# Shaping a nanobody against a peptidase S26 domain

The target is a peptidase S26 domain-containing protein from unclassified Candidatus Saccharibacteria, and the sequence shown may be one domain of it. Its binding site combines an exposed strand edge with neighbouring strands and loops.

Target sequence: MKIYRVTGESMEPTYSPGAILLGSGWVSSRPGRVAVLDSRACTRRTQSATGRNHIKRIRRIDQHGVWVEGDNAESSIDSRHVGYIGLEHIEAVIVKKIA

Starting nanobody: DVQLVESGGGLVQAGGSLRVSCAASGRTSSINTIGWFRQAPGKEREFVAAIDWSVGGAYYADSVKGRFTISRDSAKNTVYLQMNSLKPEDTAVYYCAAEVGGEVMYLSNENDYDYWGQGTQVTVSS

The predicted pose of the binder on its target:
């Protein structure tokens, strides 16, 4: 189990900056669940990798991969901008908010 | 860029107390989180505590919970680690680290921290 701090706004209003979340690498990825993604998952191909993790909701999983979206569309760079993401980019699934 | 300088390390007897400081300078408004890590000789660096830069919410490793307190003086851009009830196993170099930007960070993962201090030695004698 991993402890995460939300630092961005892409999951508002579900998670606000400062929220403390519990994530698991052993919980299966399913539509409706919130995932922590590695730094390359939502980077446009012309941008340098930043080393920063992302947090997004899984909307769809199919033969093309995982479709993810932030709950705050105004502040989220996600599958609406970069398309499907490989399953290998999912680091953890959020299991609960603990603060 | 953010620069971090630790101070306040030294030699202390078991059961004693010590406060170490982390002074931040540069683009300090971009900091989200300050964390403390420590590394004993021959061991991997381990997470100690973290604090939210703006609000001050704190999180502690189990091994120090109840003995250590992390705090911030926003007027001085300085984070403190008050270490009480010190044990010989607390002997280590203590590093502060800053995370800037991003959407989410793994608090105990050193790779999620962008800027690091040089470290300050804390030695707890038996």
């Amino acid at each position: 189990m991993k402890i995460y701090r939300v630092t961005g706004e892409s999951m508002e209003p579900t998670y606000s900056p400062g929220a403390i979340l519990l994530g698991s690498g052993w919980v299966s990825s399913r539509p409706g669940r919130v995932a922590v993604l590695d730094s390359r998952a939502c980077t446009r191909r012309t941008q340098s990798a930043t080393g920063r993790n992302h947090i997004k909701r899984i909307r769809r999983i199919d033969q093309h991969g995982v479709w993810v979206e932030g709950d705050n569309a105004e502040s989220s760079i996600d599958s609406r901008h970069v398309g499907y993401i490989g399953l290998e980019h999912i680091e953890a699934v959020i299991v609960k908010k603990i603060a | 860029d953010v620069q971090l300088v630790e101070s306040g390390g030294g030699l202390v007897q078991a059961g004693g107390s010590l406060r170490v400081s982390c002074a931040a300078s540069g683009r300090t408004s971009s900091i989200n989180t300050i964390g403390w890590f420590r590394q004993a000789p021959g061991k991997e660096r381990e997470f100690v505590a973290a604090i939210d830069w703006s609000v001050g919410g704190a999180y502690y490793a189990d091994s120090v919970k109840g003995r250590f307190t992390i705090s911030r003086d926003s007027a001085k851009n300085t984070v403190y680690l008050q270490m009480n009830s010190l044990k010989p196993e607390d002997t280590a170099v203590y590093y502060c680290a800053a995370e800037v930007g991003g959407e989410v960070m793994y608090l105990s993962n050193e790779n999620d921290y962008d800027y690091w201090g040089q470290g300050t030695q804390v030695t707890v004698s038996s």

Numbering is sequential along each chain and follows no antibody scheme. All structures and binding effects here are a prediction model's presumably reasonable guesses, and none is measured.

In the starting design, our first lead, the binder's CDR3 loop pairs its backbone with target Ile3, Arg5, Thr7 and Gly8, and reaches the stretch from Asn53 to Lys56. CDR1 and CDR2 add contacts alongside.

## CDR3 along the target's strand

Trial 1. What happens with tyrosine in place of binder Asp114?

Prediction: The design ranks far worse. Asp114 has no steady target partner, yet with tyrosine the model cannot place the binder reliably. The contacts do not explain why.

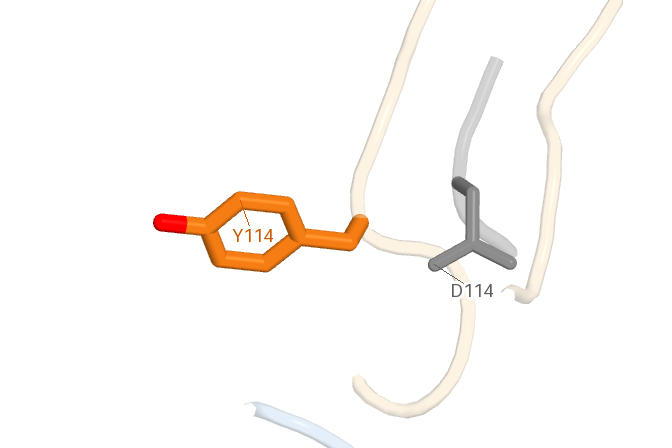
Tyrosine (orange) in place of Asp114 (gray), with no target residue (blue in other close-ups) near enough to draw. Each close-up shows one of several predicted models, with close polar atoms joined by dashes; the text goes by what most predictions agree on, which may be fewer bonds.

Trial 2. What about valine in place of binder Leu107?

Prediction: Predicted binding is weaker. Leu107 pairs its backbone with target Ile3 and rests against Ile3 and Arg5. Valine is shorter and branches nearer the backbone, so it may fit differently, but its complex is too uncertain to tell.

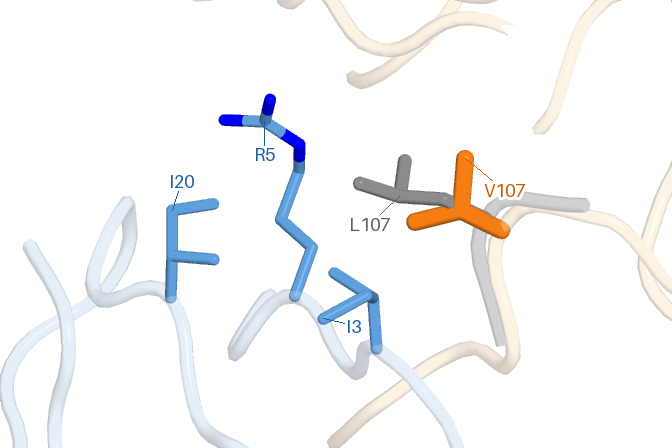
Valine in place of Leu107, with target Ile3, Arg5 and Ile20.

Trial 3. How does tyrosine in place of binder Gly102 fare?

Prediction: It is far less likely to bind, by the model. The backbone of Gly102 hydrogen-bonds to target Thr7, and the variant has no dependable placement. The loop may need glycine's small size or flexibility here.

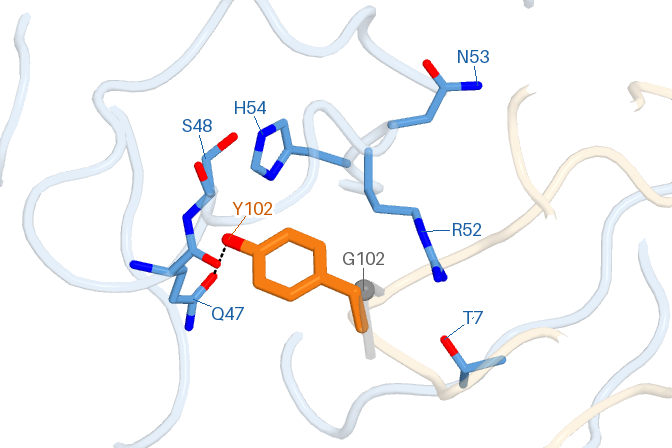
Tyrosine in place of Gly102, near target Thr7, Arg52, Asn53 and His54.

Trial 4. What follows from serine in place of binder Met105 and leucine in place of Tyr106?

Prediction: The pair ranks far worse. Met105 pairs its backbone with target Arg5, while Tyr106 lies against target Lys2 and Tyr4. The smaller side chains may support this strand poorly, but the new complex is uncertain and neither can be blamed alone.

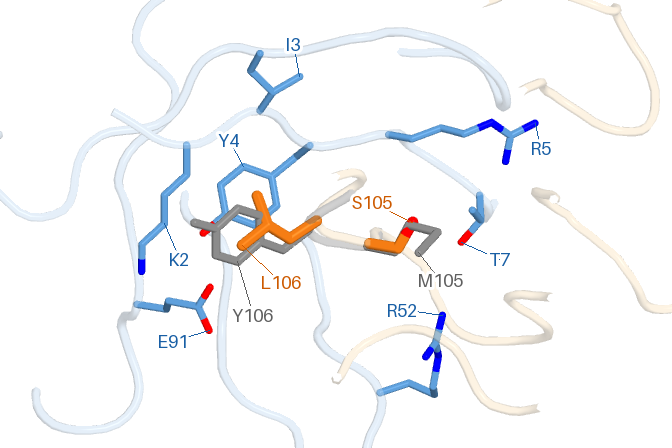
Serine in place of Met105 and leucine in place of Tyr106, near target Lys2, Tyr4 and Arg5.

## The flanks of CDR3 and the target's Arg52 loop

Trial 5. What does serine in place of binder Asp112 do?

Prediction: Predicted binding is about the same. Asp112 only grazes target Asn53, and serine finds no steady partner, so little seems at stake, although binder Val104 loses touch with target Val36. The starting design remains the current lead.

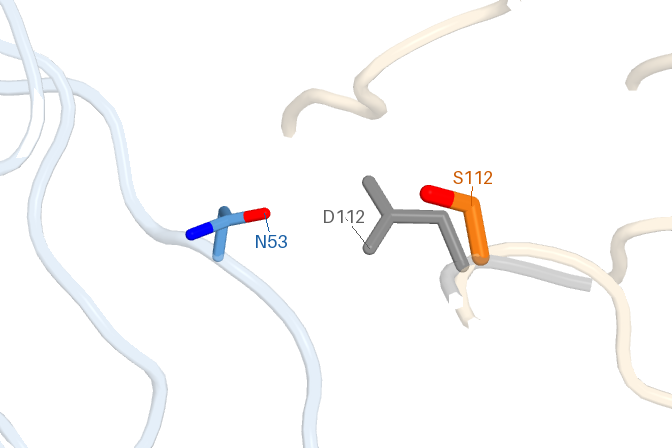
Serine in place of Asp112, with target Asn53.

Trial 6. What about threonine in place of binder Val100, together with glutamate in place of Tyr106?

Prediction: This design is predicted to bind far better and becomes the current lead. Val100 scarcely reaches target Arg52, whereas the similarly sized but polar Thr100 hydrogen-bonds to it through backbone and side-chain interactions. Glu106 keeps the packing against target Lys2 and Tyr4, and its negative charge may suit the lysine. Binder Met105 also settles against target Arg5. The two substitutions' contributions cannot be separated.

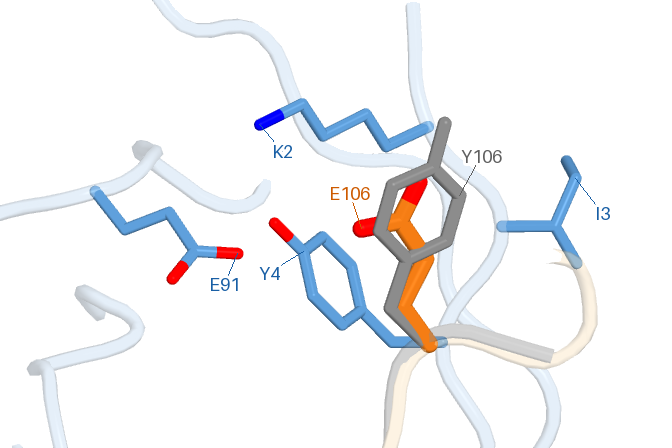
Glutamate in place of Tyr106, with target Lys2, Ile3, Tyr4 and Glu91.

Trial 7. On this background, how does valine in place of binder Leu107 fare?

Prediction: It ranks worse. Valine keeps the backbone pairing with target Ile3 and the contact with Arg5, and even adds packing against Ile3. These contacts leave the decline unexplained.

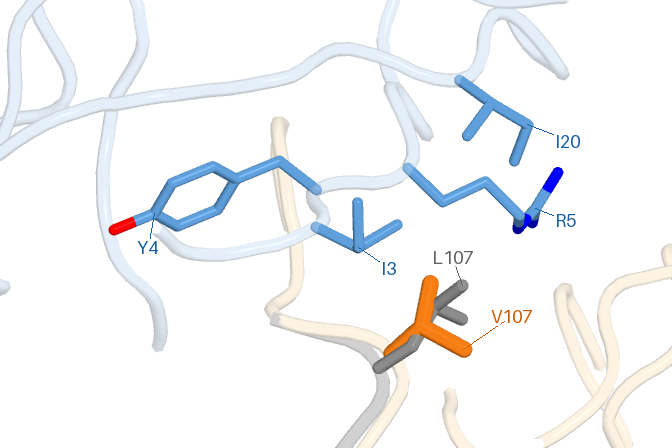
Valine in place of Leu107, with target Ile3, Tyr4, Arg5 and Ile20.

Trial 8. And what does tyrosine in place of binder Asp114 do now?

Prediction: Predicted binding is stronger, and Tyr114 joins the current lead. Asp114 by now forms a salt bridge with target Arg52. Tyrosine trades this for packing against the arginine, a common partner for aromatic rings, while binder Asp112 gains a hydrogen bond to target Asn53. The contrast with trial 1 suggests that the substitutions of trial 6 bring this position within useful reach of Arg52.

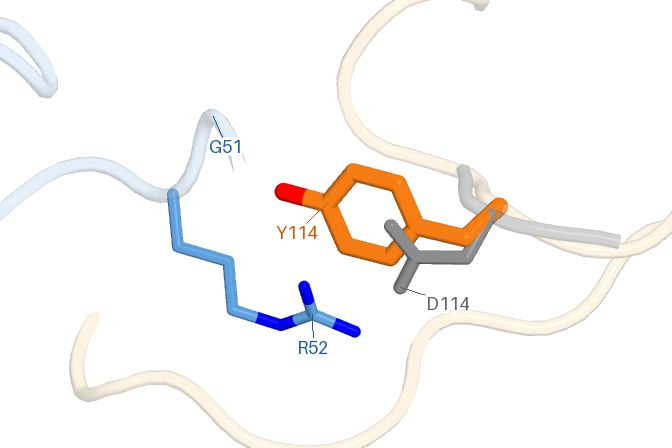
Tyrosine in place of Asp114, with target Gly51 and Arg52.

## The centre of CDR3

Trial 9. What comes of glutamate in place of binder Gly101 and tyrosine in place of Met105?

Prediction: The design ranks far worse. Glu101 turns a faint contact into a salt bridge with target Arg52, and Tyr105 keeps methionine's contacts with target Arg5 while reaching Thr7. However, binder Glu106 now sits near the like-charged target Glu91, and binder Tyr59 and Glu103 lose their packing against target Ile3 and Ile55, respectively. These costs may outweigh the new contacts.

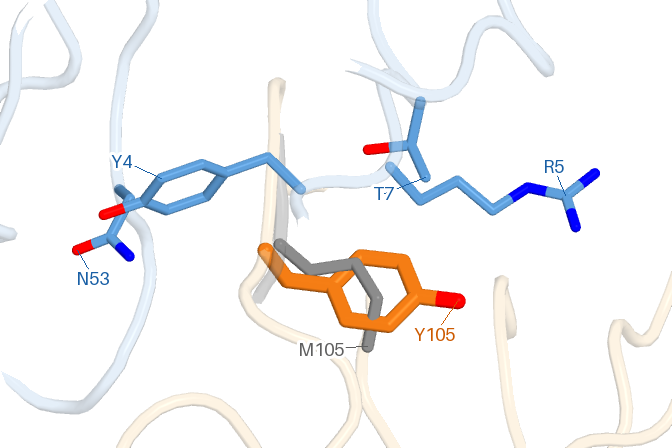
Tyrosine in place of Met105, with target Tyr4, Arg5, Thr7 and Asn53.

Trial 10. How about asparagine in place of binder Glu103, with tryptophan in place of Tyr114?

Prediction: Predicted binding is far weaker, and no reliable complex emerges. Glu103 hydrogen-bonds to target Ser10, His54 and the backbone of Ile55, and forms a salt bridge with Lys56. Shorter, uncharged asparagine probably cannot maintain that network, though tryptophan could also upset the packing against target Arg52.

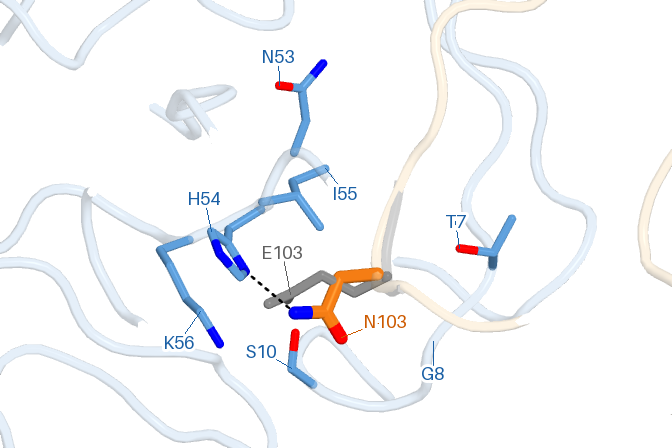
Asparagine in place of Glu103, near target Ser10, His54, Ile55 and Lys56.

Trial 11. What if we put leucine in place of binder Val104 and tyrosine in place of Leu107?

Prediction: By the model, binding is far less likely. Val104 nestles among target Tyr4, Val36, Asn53, His54 and Ile55, and Leu107 covers target Ile3 and Arg5. Either larger side chain might crowd its site, but the variant's placement is too doubtful to say.

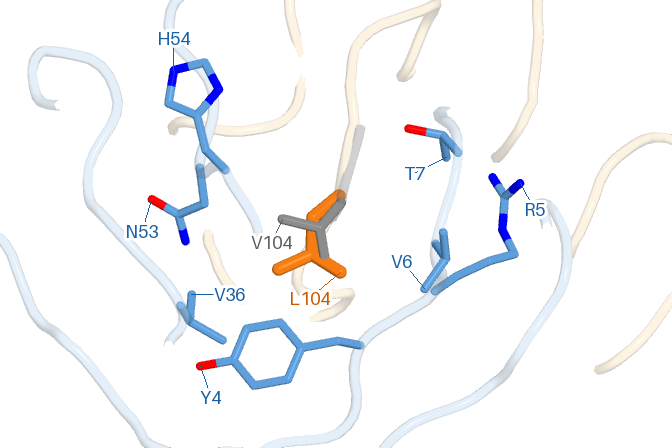
Leucine in place of Val104, near target Tyr4, Val36, Asn53 and His54.

Trial 12. What results from arginine in place of binder Gly102 and glycine in place of Val104?

Prediction: This pair ranks far worse, with no trustworthy placement. Glycine removes the side chain that fills the target's hollow, while arginine adds bulk beside target Thr7. Either could be responsible.

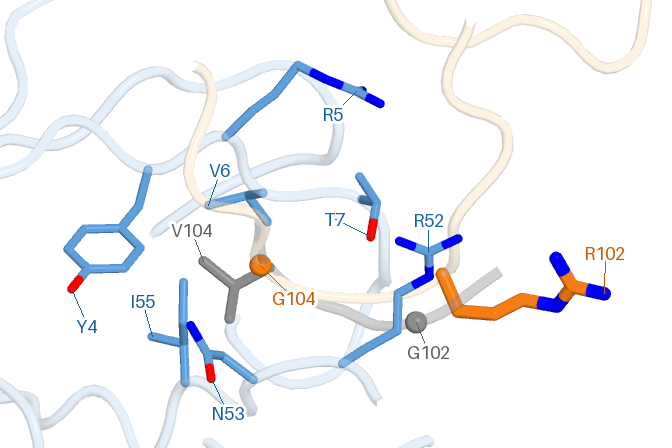
Arginine in place of Gly102 and glycine in place of Val104, near target Tyr4, Thr7, Arg52 and Ile55.

## Around target Ile3, Arg5 and Thr7

Trial 13. In the binder's CDR2, what does isoleucine in place of Tyr59 do?

Prediction: The variant is predicted to bind worse. Tyr59 leans on target Ile3, whereas isoleucine only brushes Ile3 and Ile20, perhaps for lack of the ring's reach. Binder Glu103 also loses its packing against target Ile55.

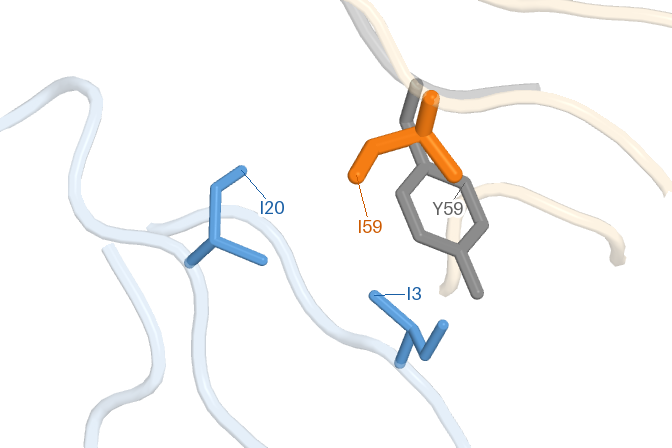
Isoleucine in place of Tyr59, with target Ile3 and Ile20.

Trial 14. What happens with threonine in place of binder Met105?

Prediction: Predicted binding is far weaker. The backbone pairing with target Arg5 survives, but the packing against it goes. Binder Leu107 no longer rests against target Ile3, and binder Glu103 gains a backbone bond to target Asn53 but loses its hydrogen bond to His54 and its packing against Ile55. Methionine's long, flexible side chain may help seat the whole loop.

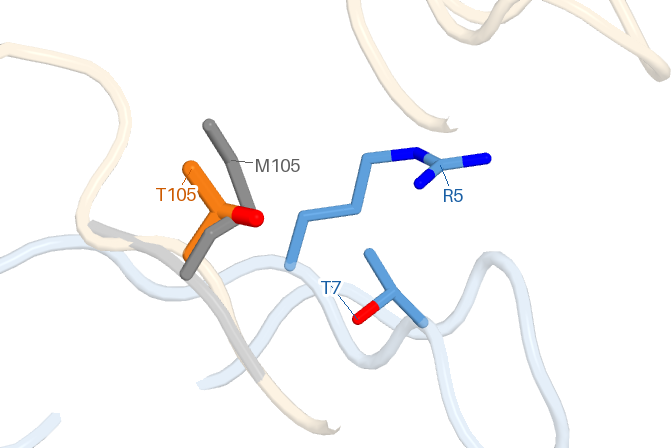
Threonine in place of Met105, with target Arg5 and Thr7.

Trial 15. How does arginine in place of binder Gly102 fare alone?

Prediction: It ranks far worse. The model no longer settles on a complex, so the fate of the backbone bond to target Thr7 is unknown. That arginine and tyrosine fare alike suggests a need for glycine's compactness or backbone freedom.

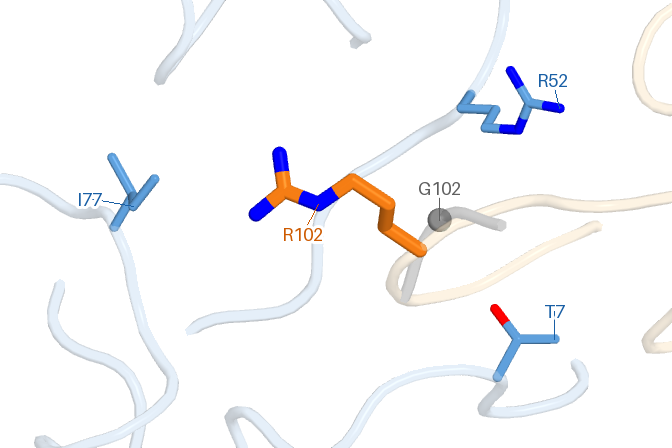
Arginine in place of Gly102, with target Thr7, Arg52 and Ile77.

Trial 16. With binder Tyr114 present, what about valine in place of Leu107?

Prediction: The design is less likely to bind, by the model. Valine holds on to target Ile3 but loses Arg5. Since it keeps Arg5 in trial 7 and still ranks worse, that loss cannot be the whole explanation.

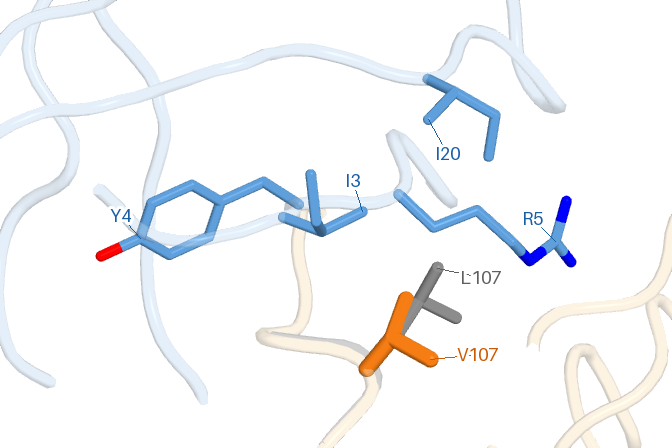
Valine in place of Leu107, with target Ile3, Tyr4, Arg5 and Ile20.

Trial 17. In the binder's CDR1, what does valine in place of Thr33 do?

Prediction: It ranks better, and Val33 joins the current lead. Thr33 hardly meets target Arg5, while valine, with a methyl replacing the hydroxyl, packs against it. Binder Asn32 gains a hydrogen bond to Arg5, and binder Gly101 a backbone hydrogen bond to target Thr7. Binder Tyr59 shifts from target Ile3 to Ile20. The gains apparently outweigh the packing that binder Asp52 and Glu103 lose against target Arg5 and Ile55, respectively.

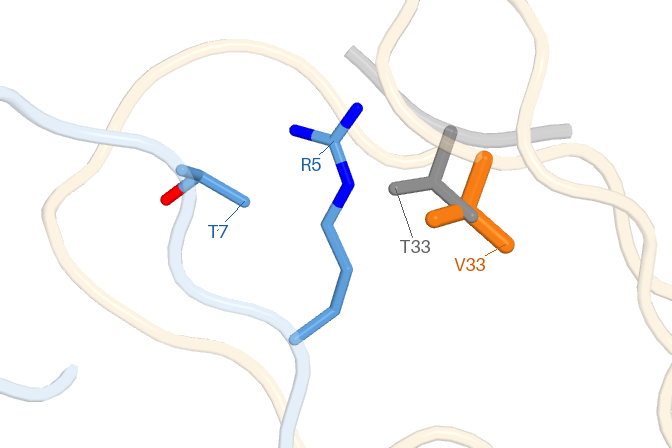
Valine in place of Thr33, with target Arg5 and Thr7.

Trial 18. What about serine in place of binder Gly101?

Prediction: Predicted binding is weaker. The backbone hydrogen bond to target Thr7 disappears, and serine merely skims target Arg52. Even a small side chain may alter this turn of the loop.

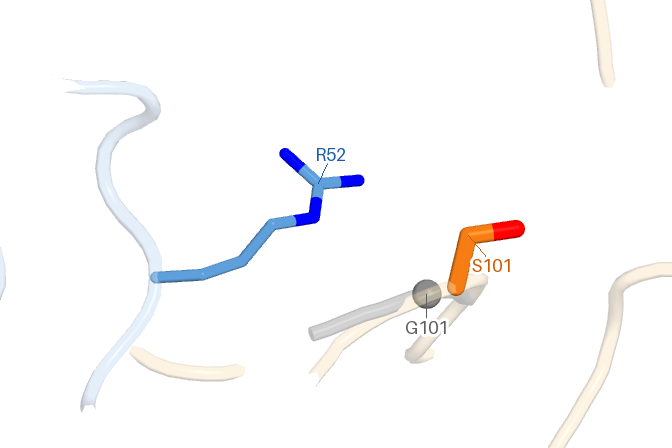
Serine in place of Gly101, with target Arg52.

## The whole interface

The best design is that of trial 17, carrying Val33, Thr100, Glu106 and Tyr114. It ranks far better than the start, and its interface is predicted with confidence.

Final nanobody: DVQLVESGGGLVQAGGSLRVSCAASGRTSSINVIGWFRQAPGKEREFVAAIDWSVGGAYYADSVKGRFTISRDSAKNTVYLQMNSLKPEDTAVYYCAAETGGEVMELSNENDYYYWGQGTQVTVSS

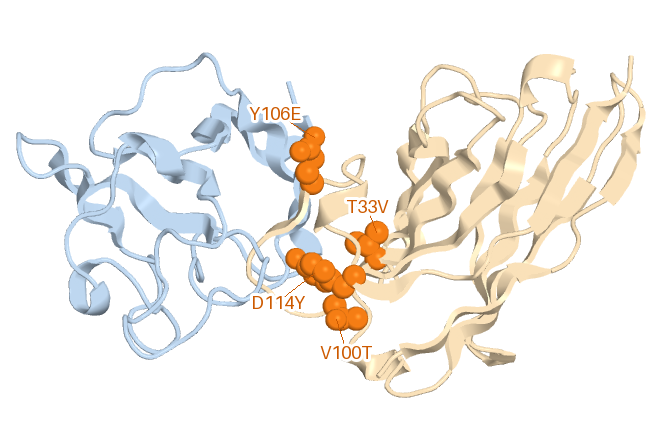
The final complex, with the target pale blue, the binder pale orange and the side chains that differ from the start as orange spheres.

So what does this target want from a binder? The predictions favor a CDR3 that pairs its backbone with the target's strand edge. At its centre they favor a long, acidic Glu103 reaching target Ser10, His54 and Lys56, and a compact, hydrophobic Val104 filling the hollow, although neither position is varied alone. Flexible Met105 and Leu107 cover target Arg5 and Ile3.

Around that core, they favor nonpolar Val33 against target Arg5, an aromatic Tyr59, and the combination of polar Thr100 by target Arg52 with acidic Glu106 by target Lys2. Tyr114 helps against Arg52 only once that combination is present.

They disfavor side chains at binder Gly101 and especially Gly102, shorter branched residues at 59, 105 and 107, and, more tentatively, resizing Val104 or shortening and neutralizing Glu103.